Designing a nanobody against an Mce-associated membrane protein

The surface covered by the starting nanobody lay mainly on neighboring β-strands of an Mce-associated membrane protein from Thermomonosporaceae, where aromatic and aliphatic side chains sat among charged ones. Every structure and every gain or loss of binding described here came from computation, with nothing measured.

Target sequence: MRARLVRTSPPRSTRAPAAAIALALCAVAGCGSSGSSSSGELAPSGTFDGGDAAASPAADAPSTIPTAQLFETVLKRYREYQAAYKKAYEKNDPSELDAVAMDPLLTKITKDIEATKARGEVWRFTTTLNPRVYARSEDSTKIYIVDCVRTLVGYRYSAETGERLDGGSGGAHLFRTTLQYDSGVWKAAVSVRDKQC

Starting nanobody: QVQLVETGGGSVQAGDSLTLSCAASERIESFFGMGWYRQVPGKEREPVAALKPIDDRTNYADSVEGRFTISRDNAKNTMYLRMSSLKPEDTAVYYCAAPSFEDDDDTYRYWGQGTQVTVSS

Co-folded model of the target and the binder:
Amino acid sequence: MRARLVRTSPPRSTRAPAAAIALALCAVAGCGSSGSSSSGELAPSGTFDGGDAAASPAADAPSTIPTAQLFETVLKRYREYQAAYKKAYEKNDPSELDAVAMDPLLTKITKDIEATKARGEVWRFTTTLNPRVYARSEDSTKIYIVDCVRTLVGYRYSAETGERLDGGSGGAHLFRTTLQYDSGVWKAAVSVRDKQC
Amino acid sequence: QVQLVETGGGSVQAGDSLTLSCAASERIESFFGMGWYRQVPGKEREPVAALKPIDDRTNYADSVEGRFTISRDNAKNTMYLRMSSLKPEDTAVYYCAAPSFEDDDDTYRYWGQGTQVTVSS
């Protein structure tokens, strides 16, 4: 069985990252505003507040910030990215994404939303998030997050008629997302959809 | 620029053990997967062993399972392949390889130069 061997996937020059992310979240499930991520996911303080001030544009270099505070801030920004991502697809409007995302991710998502809009379609989906910090770069300017994102429901609609075209309940996939420090703020720079979890 | 450097190759007798090292110029945690490949001249590179740093999950080629062990030492930025019960069939150039955290799991962007292992009967 190849699964017992070193994974020797064929070359994959054609990963559809932004489209795949959208499809994975919506292909079978996804729904509702940020409620999808926060309902039932309260960690002991799912939205702890230690990070409120840490996203300030005048914030010190990330390497000087205590680890617990840094990670709390970055996880908060990740959840803000996820909420803005969902909103952008549900509205077919990527205009607010640059506050939470940067290239190459920003361009990929923007193009996918514009293509969805050009097809006359719109997505509505609900997910449950369970992110954790996996690692950080040596200078702490990149924080690597893993998240087993469960898509509860996702539907694709005609934007013109409101007719539901397809969708249903979905599965869970591991997402690897890099948050990068950019001019005093944290933004999602890369996101890769990985295996089911 | 990310660099991977293999060491520890050499000539041994069948039945011997040998440990290969792969030193990385960046933290091992920055790679989402790492692995060893080998190549016999005139043949395609084939996978030998792989490690996922997130949970230390390992996979092995059928031909080496039970004889080879892949591991890592994050403090030294080094991945290892411990090869025991070596056979003449294991004679090859061994390469370490990795994708980054940001690469798809089947893209091996970084490769070492290779280290020769020769197993005499």
């Amino acid at each position: 069985m190849r699964a017992r061997l070193v994974r020797t996937s064929p070359p994959r020059s054609t990963r559809a990252p932004a489209a795949a992310i959208a499809l994975a979240l919506c292909a079978v499930a996804g729904c509702g505003s940020s409620g999808s991520s926060s309902s039932g996911e309260l960690a002991p303080s799912g939205t702890f507040d230690g990070g409120d001030a840490a996203a300030s544009p005048a914030a010190d270099a990330p390497s000087t910030i205590p680890t617990a505070q840094l990670f709390e801030t970055v996880l908060k920004r990740y959840r803000e990215y996820q909420a803005a991502y969902k909103k952008a697809y549900e509205k077919n409007d990527p205009s607010e994404l640059d506050a939470v995302a940067m290239d190459p991710l920003l361009t990929k998502i923007t193009k996918d939303i514009e293509a969805t809009k050009a097809r006359g379609e719109v997505w509505r989906f609900t997910t449950t998030l369970n992110p954790r910090v996996y690692a950080r770069s040596e200078d702490s300017t990149k924080i690597y997050i893993v998240d087993c994102v469960r898509t509860l429901v996702g539907y694709r609609y005609s934007a013109e008629t409101g007719e539901r075209l397809d969708g249903g309940s979905g599965g869970a996939h591991l997402f690897r997302t890099t948050l990068q420090y950019d001019s005093g703020v944290w933004k999602a720079a890369v996101s890769v959809r990985d295996k089911q979890c | 620029q990310v660099q991977l450097v293999e060491t520890g190759g050499g000539s041994v007798q069948a039945g011997d053990s040998l440990t290969l090292s792969c030193a990385a110029s960046e933290r091992i945690e920055s790679f989402f997967g790492m692995g060893w490949y080998r190549q016999v001249p005139g043949k395609e590179r084939e996978p030998v062993a792989a490690l996922k740093p997130i949970d230390d999950r390992t996979n092995y080629a059928d031909s080496v399972e039970g004889r080879f062990t892949i591991s890592r030492d994050n403090a030294k930025n080094t991945m290892y392949l411990r090869m025991s019960s070596l056979k003449p069939e294991d004679t090859a150039v061994y390469y370490c390889a990795a994708p980054s955290f940001e690469d798809d799991d089947d893209t091996y962007r970084y490769w070492g130069q290779g280290t020769q292992v020769t197993v005499s009967s």

Residues were numbered sequentially along each chain, without an antibody numbering scheme. Edits always refer to the nanobody, and each mutant was built from and compared with the baseline, the best design up to that point.

Mutant 1. S30V and F31L changed CDR1 residues that grazed target Y144 and Y134, respectively. I54L changed a CDR2 residue that lay against target Y134 and V146 and made a backbone hydrogen bond with Y134. Predicted affinity increased, and all three edits entered the baseline. In a shifted pose, V30 rested on Y144, L31 still grazed Y134, and L54 kept only its packing with Y134. Nanobody R27 gained a hydrogen bond to the backbone of target R136. Valine may have suited the tyrosine ring better than polar serine, though its effect was not isolated.

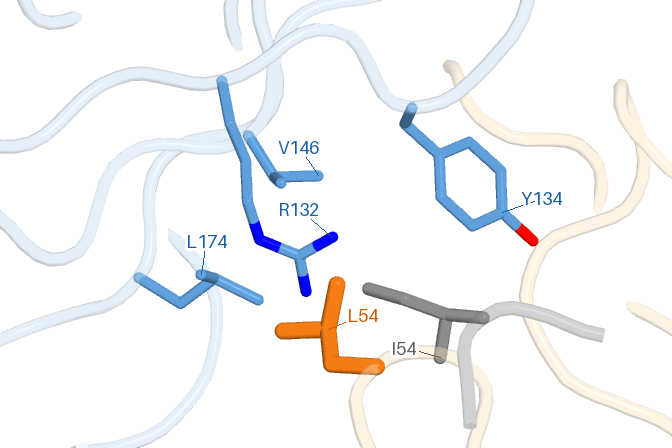
I54L near target R132, Y134, V146 and L174, with the old side chain gray, the new one orange and target residues blue. In every panel, a dashed line is a polar contact in that particular model; some don't hold up in repeat predictions, and the text doesn't count them.

Mutant 2. R27F replaced a CDR1 arginine hydrogen-bonded to the backbone of target R136 and S137. In CDR3, S100V changed a serine that brushed target R176, and F101H changed a ring nestled among target Y134, Y144, V146, R176 and T177. Predicted affinity decreased sharply, and the baseline stood. No reliable pose emerged. Phenylalanine cannot supply arginine's side-chain hydrogen bonds, and histidine was probably too polar for the site around 101.

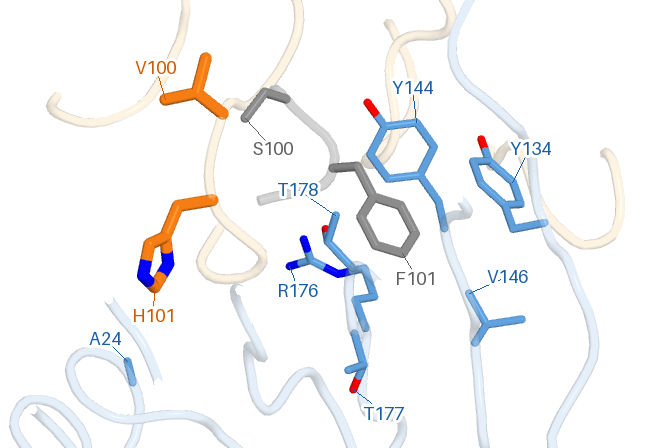
F101H and S100V overlaid on the baseline pose, near target Y134, Y144, V146 and R176.

Mutant 3. L31Y and F32W enlarged two CDR1 residues, the first just reaching target Y134 and the second lying against Y134 and R176. F101L removed the CDR3 ring from the same strands. The combination was computed to be strongly unfavorable and was dropped. Its placement was uncertain, so crowding in CDR1 and underfilling at 101 were only possible explanations.

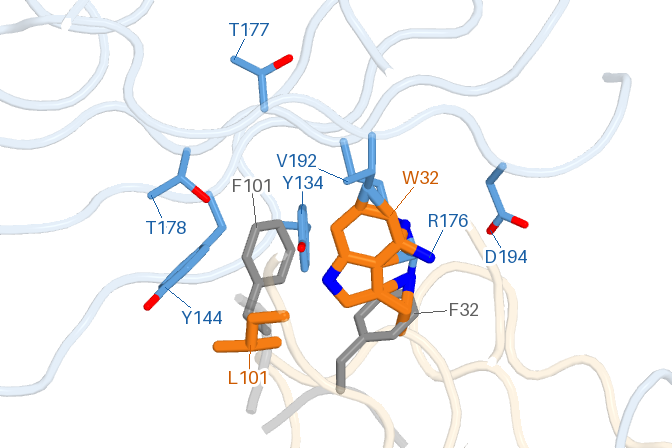
F101L and F32W near target Y134, Y144, R176 and D194.

Mutant 4. F101L was paired with D103G and D105L, all in CDR3. Besides the packing of F101, the old residues supplied backbone hydrogen bonds from 101 and 103 to target R176, while D105 sat near the like-charged target D194. Predicted affinity fell steeply, and nothing was kept. The model found no dependable binding mode. Any relief of repulsion was perhaps outweighed by losing the ring and loosening the loop with glycine.

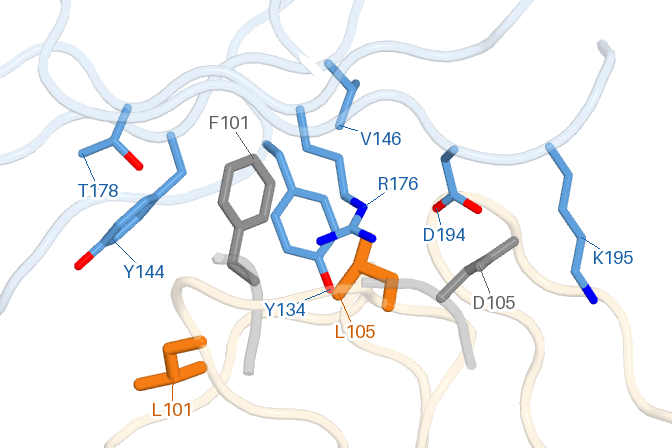
F101L and D105L overlaid on the baseline pose, near target Y134, Y144, R176 and D194.

Mutant 5. Y108K replaced a CDR3 tyrosine that had no consistent contact with the target. The edit was computed to be unfavorable, so the tyrosine stayed. Lysine made no lasting contact either, yet the nanobody adopted a different pose. The contacts did not explain the loss, though the tyrosine might have supported the loop's shape.

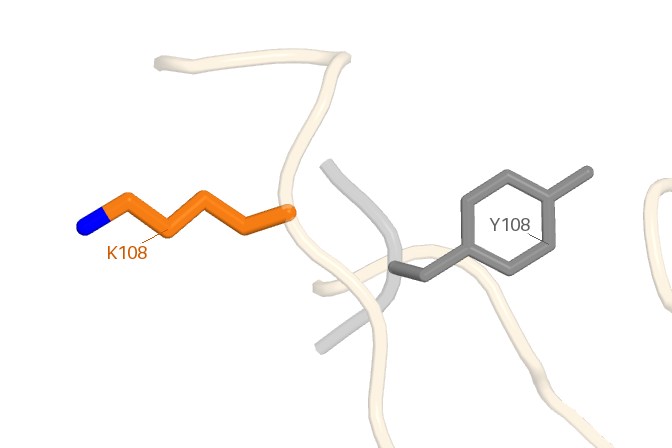
Y108K with the baseline laid onto the mutant's pose, and no target residue near enough to draw.

Mutant 6. V30F enlarged the valine resting on target Y144. D103Y changed a residue whose backbone bonded to target R176, and D104S one that lightly touched R176 and V192. Predicted affinity decreased, leaving the baseline in place. The complex could not be modelled with confidence. Added bulk, or the removal of negative charge near R176, could have been responsible.

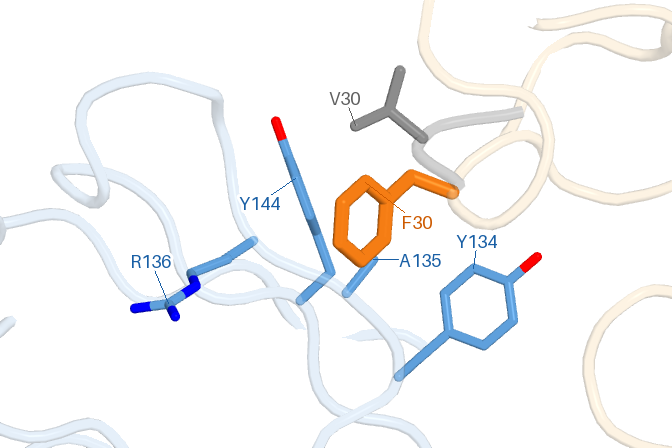
V30F overlaid on the baseline pose, near target Y134, A135, R136 and Y144.

Mutant 7. E29N altered a CDR1 residue at the fringe of target Y134 and A135, while F101Y added a hydroxyl to the ring lodged between target Y134, Y144 and V146. The pair was computed to be highly unfavorable and was discarded. No trustworthy pose was obtained. A snug nonpolar site may have had no room or partner for the hydroxyl, although E29N could also have contributed.

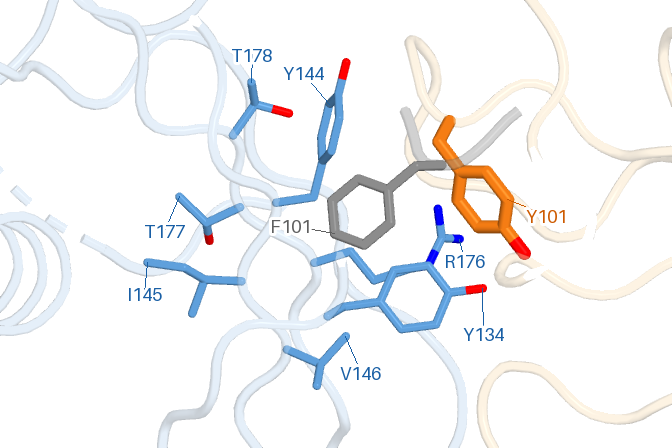
F101Y overlaid on the baseline pose, near target Y134, Y144, V146 and R176.

Mutant 8. R27Q replaced the arginine bonded to the backbone of target R136 and S137, and D105Y replaced the aspartate near target D194. Predicted affinity increased substantially, and this mutant became the baseline. The pose shifted, with Q27 lying against target E138 and hydrogen-bonding to its backbone, and Y105 resting on target D194 and K195. Glutamine could bond to the loop without bringing positive charge near R136, and tyrosine removed an acid pair. Either might have driven the gain.

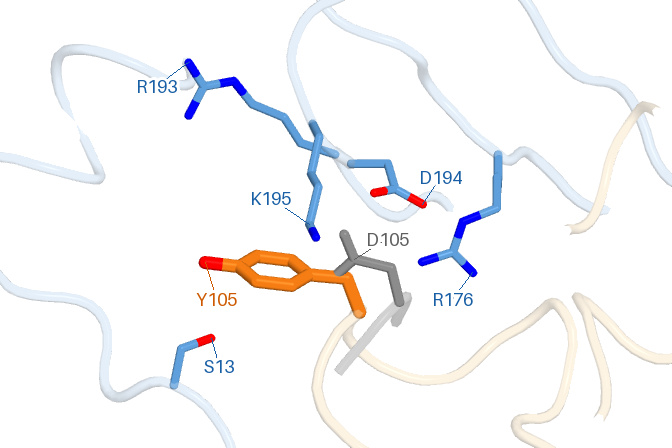
D105Y with the earlier binder laid onto the mutant's pose, near target R176, D194 and K195.

Mutant 9. Q27R reverted the glutamine bonded to target E138. It came with P53L, at a CDR2 proline that skimmed target Y134, and T107E, at a CDR3 residue with no stable contact. The set was computed to be unfavorable and was not retained. In the shifted pose, R27 only brushed target R136 and E138, while L53 and E107 added nothing. Losing the bond at 27 plausibly cost more than was gained from a new backbone bond between nanobody E29 and target Y134.

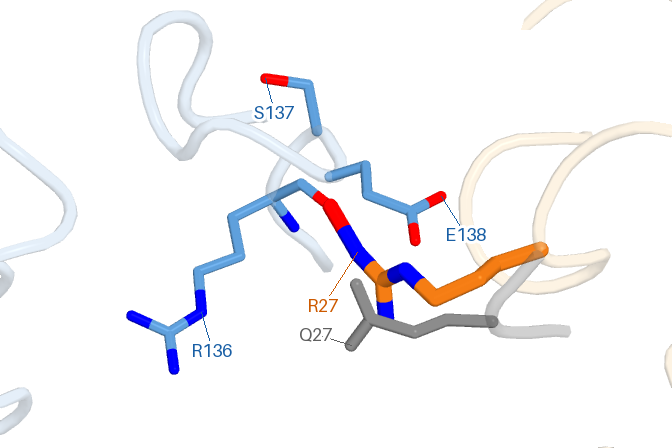
Q27R near target R136, S137 and E138.

Mutant 10. Q27R again replaced the partner of target E138, now alongside D104P, at a residue marginally touching target R12, R176 and V192. A large decrease in affinity was predicted, and the baseline was unchanged. The pose was unresolved. Proline may have distorted the backbone next to D103, adding to any cost of losing the glutamine.

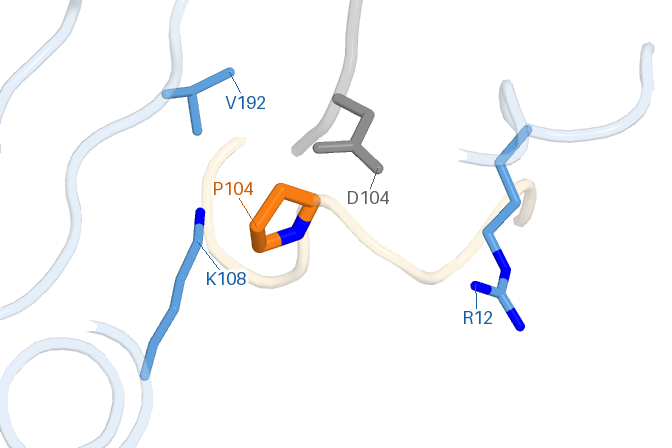
D104P overlaid on the baseline pose, near target R12, K108 and V192.

Mutant 11. G33R changed a CDR1 glycine that grazed target Y134, P99L a CDR3 proline without a steady contact, and Y105D the tyrosine on target D194 and K195. Predicted affinity increased, and all three were carried forward. R33 lay near the like-charged K195, and neither L99 nor D105 held a contact, so their own contacts did not explain the gain. The shifted pose may have mattered more: Q27 gained a bond to the backbone of target R136 and contact with S137, and nanobody E102 reached target Y144. Tyrosine at 105 was evidently dispensable in this setting.

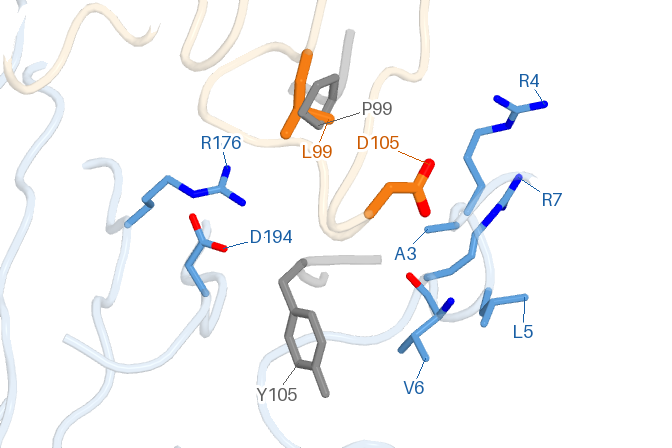
Y105D and P99L near target R4, V6, R176 and D194.

Mutant 12. Q27F replaced the glutamine bonded to the backbone of target R136 and E138, and F32W the ring against target Y134, L174 and R176. F101L altered a residue whose contacts now included target I145. The result was computed to be strongly unfavorable and was set aside. F27 still touched the loop but lost the hydrogen bonds, and W32 left Y134 while gaining a bond to target D194. L101 kept Y134, Y144 and its backbone bond, but no longer lay against I145, V146, R176 or T177. Nanobody L54 also traded V146 for a backbone bond with Y134. The new bonds apparently could not offset the losses.

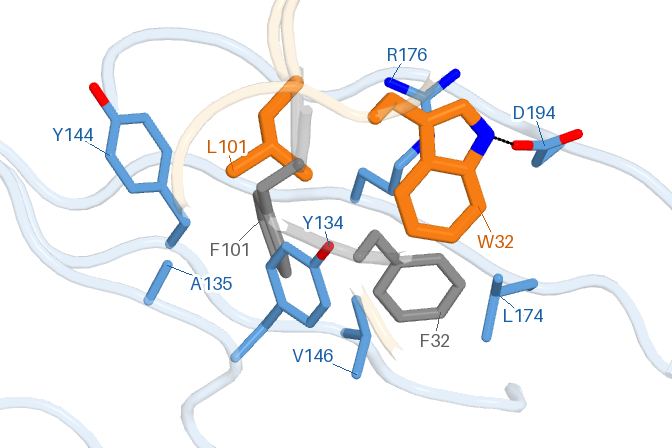
F101L and F32W near target Y134, Y144, L174, R176 and D194.

Mutant 13. S100H alone enlarged the serine that brushed target R176. Predicted affinity dropped markedly, and serine was retained. Histidine still only brushed R176, but the pose shifted. Nanobody L31 gained contact with target Y144, while Q27 lost both backbone bonds and its contact with S137. Bulk at 100 seemed to reposition the nanobody at the expense of CDR1's hold on the target loop.

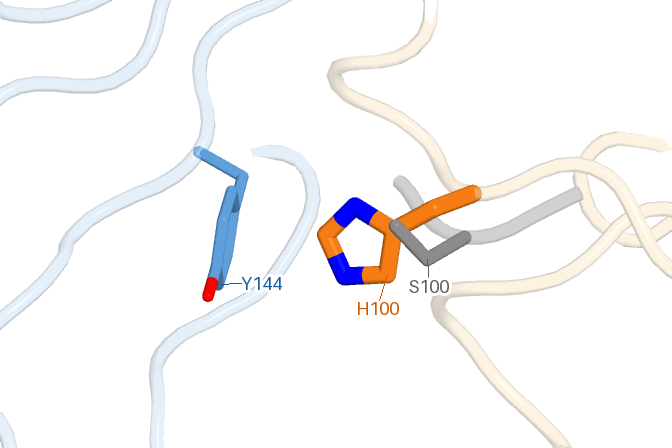
S100H with the baseline laid onto the mutant's pose, near target Y144.

Mutant 14. E102I replaced a glutamate that formed a salt bridge with target K142, hydrogen-bonded to T178 and lay against Y144, T178 and V190. D104Q changed an aspartate resting on target V192. The pair was computed to be very unfavorable and was rejected. No credible pose remained. Isoleucine can form neither the salt bridge nor a side-chain hydrogen bond, a likely cause, though it was not tested alone.

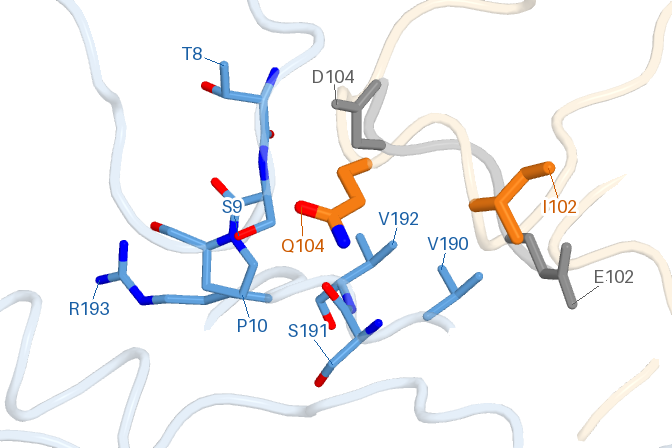
E102I and D104Q overlaid on the baseline pose, near target V190, S191 and V192.

Mutant 15. F101G by itself removed the side chain seated among target Y134, Y144, I145, V146, R176 and T177. Predicted affinity decreased greatly, so F101 stayed. The nanobody could no longer be placed reliably. This single edit supported the inference that the ring anchored the interface, although glycine could also have loosened the loop.

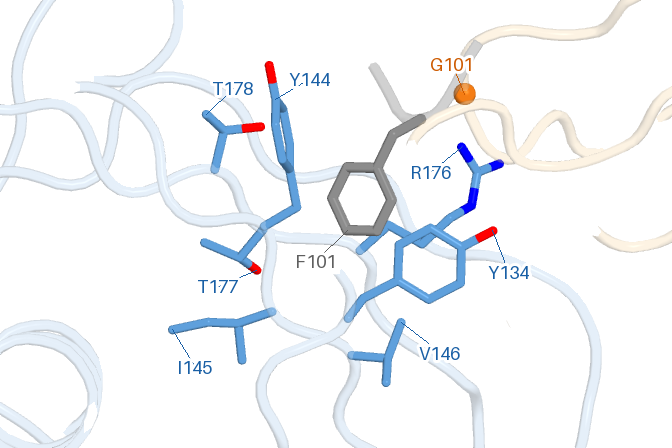
F101G overlaid on the baseline pose, near target Y134, Y144, V146 and R176.

Mutant 16. L54D put an acid in place of the leucine covering target Y134 and V146, and F101L shrank the ring that shared those partners. Together they were computed to be strongly unfavorable, and neither was kept. The binding geometry was uncertain. Both edits probably stripped cover from the same hydrophobic patch, where burying a carboxylate would be costly.

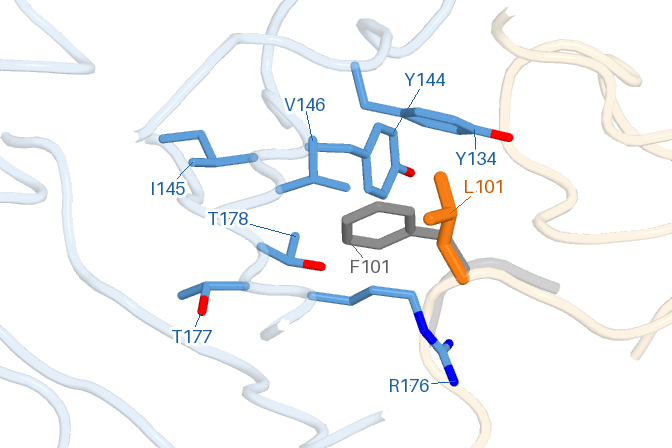
F101L overlaid on the baseline pose, near target Y134, Y144, V146 and R176.

Mutant 17. S100G removed the small side chain at the edge of target R176. Predicted affinity increased, and the edit joined the baseline. G100 remained only marginally in contact, and nanobody R33 came near the like-charged R176, so the contacts offered no clear explanation. Given the result with histidine, extra room or backbone freedom beside F101 was a plausible reason.

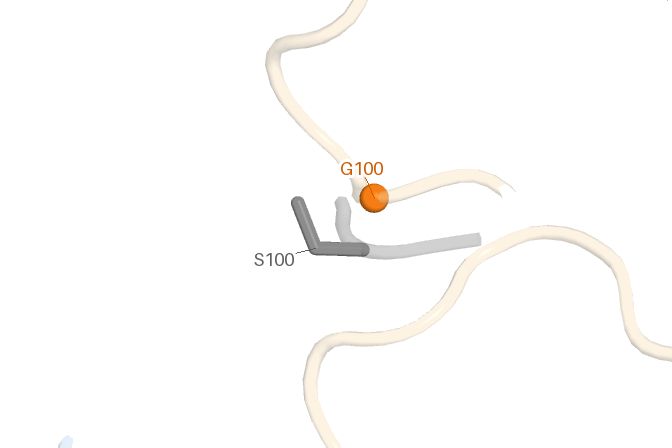
S100G, with no target residue near enough to draw.

Mutant 17 was the best design overall, with a confidently modelled interface and a predicted affinity far above that of the start. It carried R27Q, S30V, F31L, G33R, I54L, P99L and S100G.

Final nanobody: QVQLVETGGGSVQAGDSLTLSCAASEQIEVLFRMGWYRQVPGKEREPVAALKPLDDRTNYADSVEGRFTISRDNAKNTMYLRMSSLKPEDTAVYYCAALGFEDDDDTYRYWGQGTQVTVSS

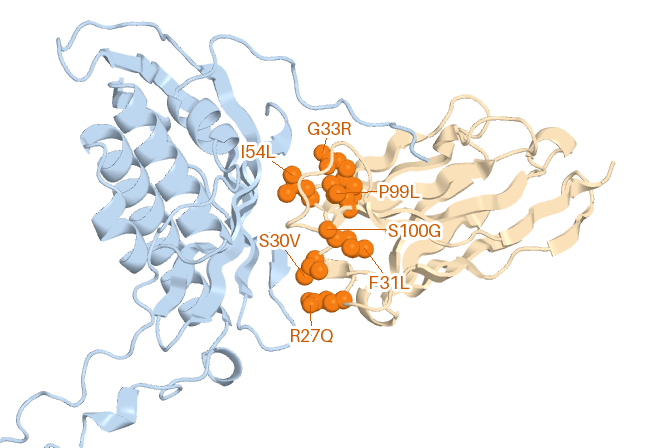
The final complex, with the target pale blue, the nanobody pale orange and side chains differing from the start as orange spheres.

Against this target, the predictions favored a hydrophobic center with polar contacts around it. Nanobody F101 filled the site formed by target Y134, Y144, I145, V146, R176 and T177, flanked by F32 on Y134, L174 and R176, L54 on Y134 and V146, and V30 on Y144. The backbone at nanobody 101 and 103 bonded to target R176. At the rim, the favored designs had an acid at 102 for target K142 and T178, and a neutral amide at 27 for the backbone of target R136 and E138. Nanobody R33 finished in a salt bridge with target D194, though like charges nearby left its value uncertain.

The predictions also favored glycine at 100 and keeping Y108, despite their lack of substantial contact with the target. They argued against bulk at 100 and against replacing F101, since every mutant with histidine, leucine, tyrosine or glycine there had much lower predicted affinity. Larger rings in CDR1, a charge at 54, proline at 104 and loss of the acid at 102 also looked worth avoiding, though these were tested only alongside other edits.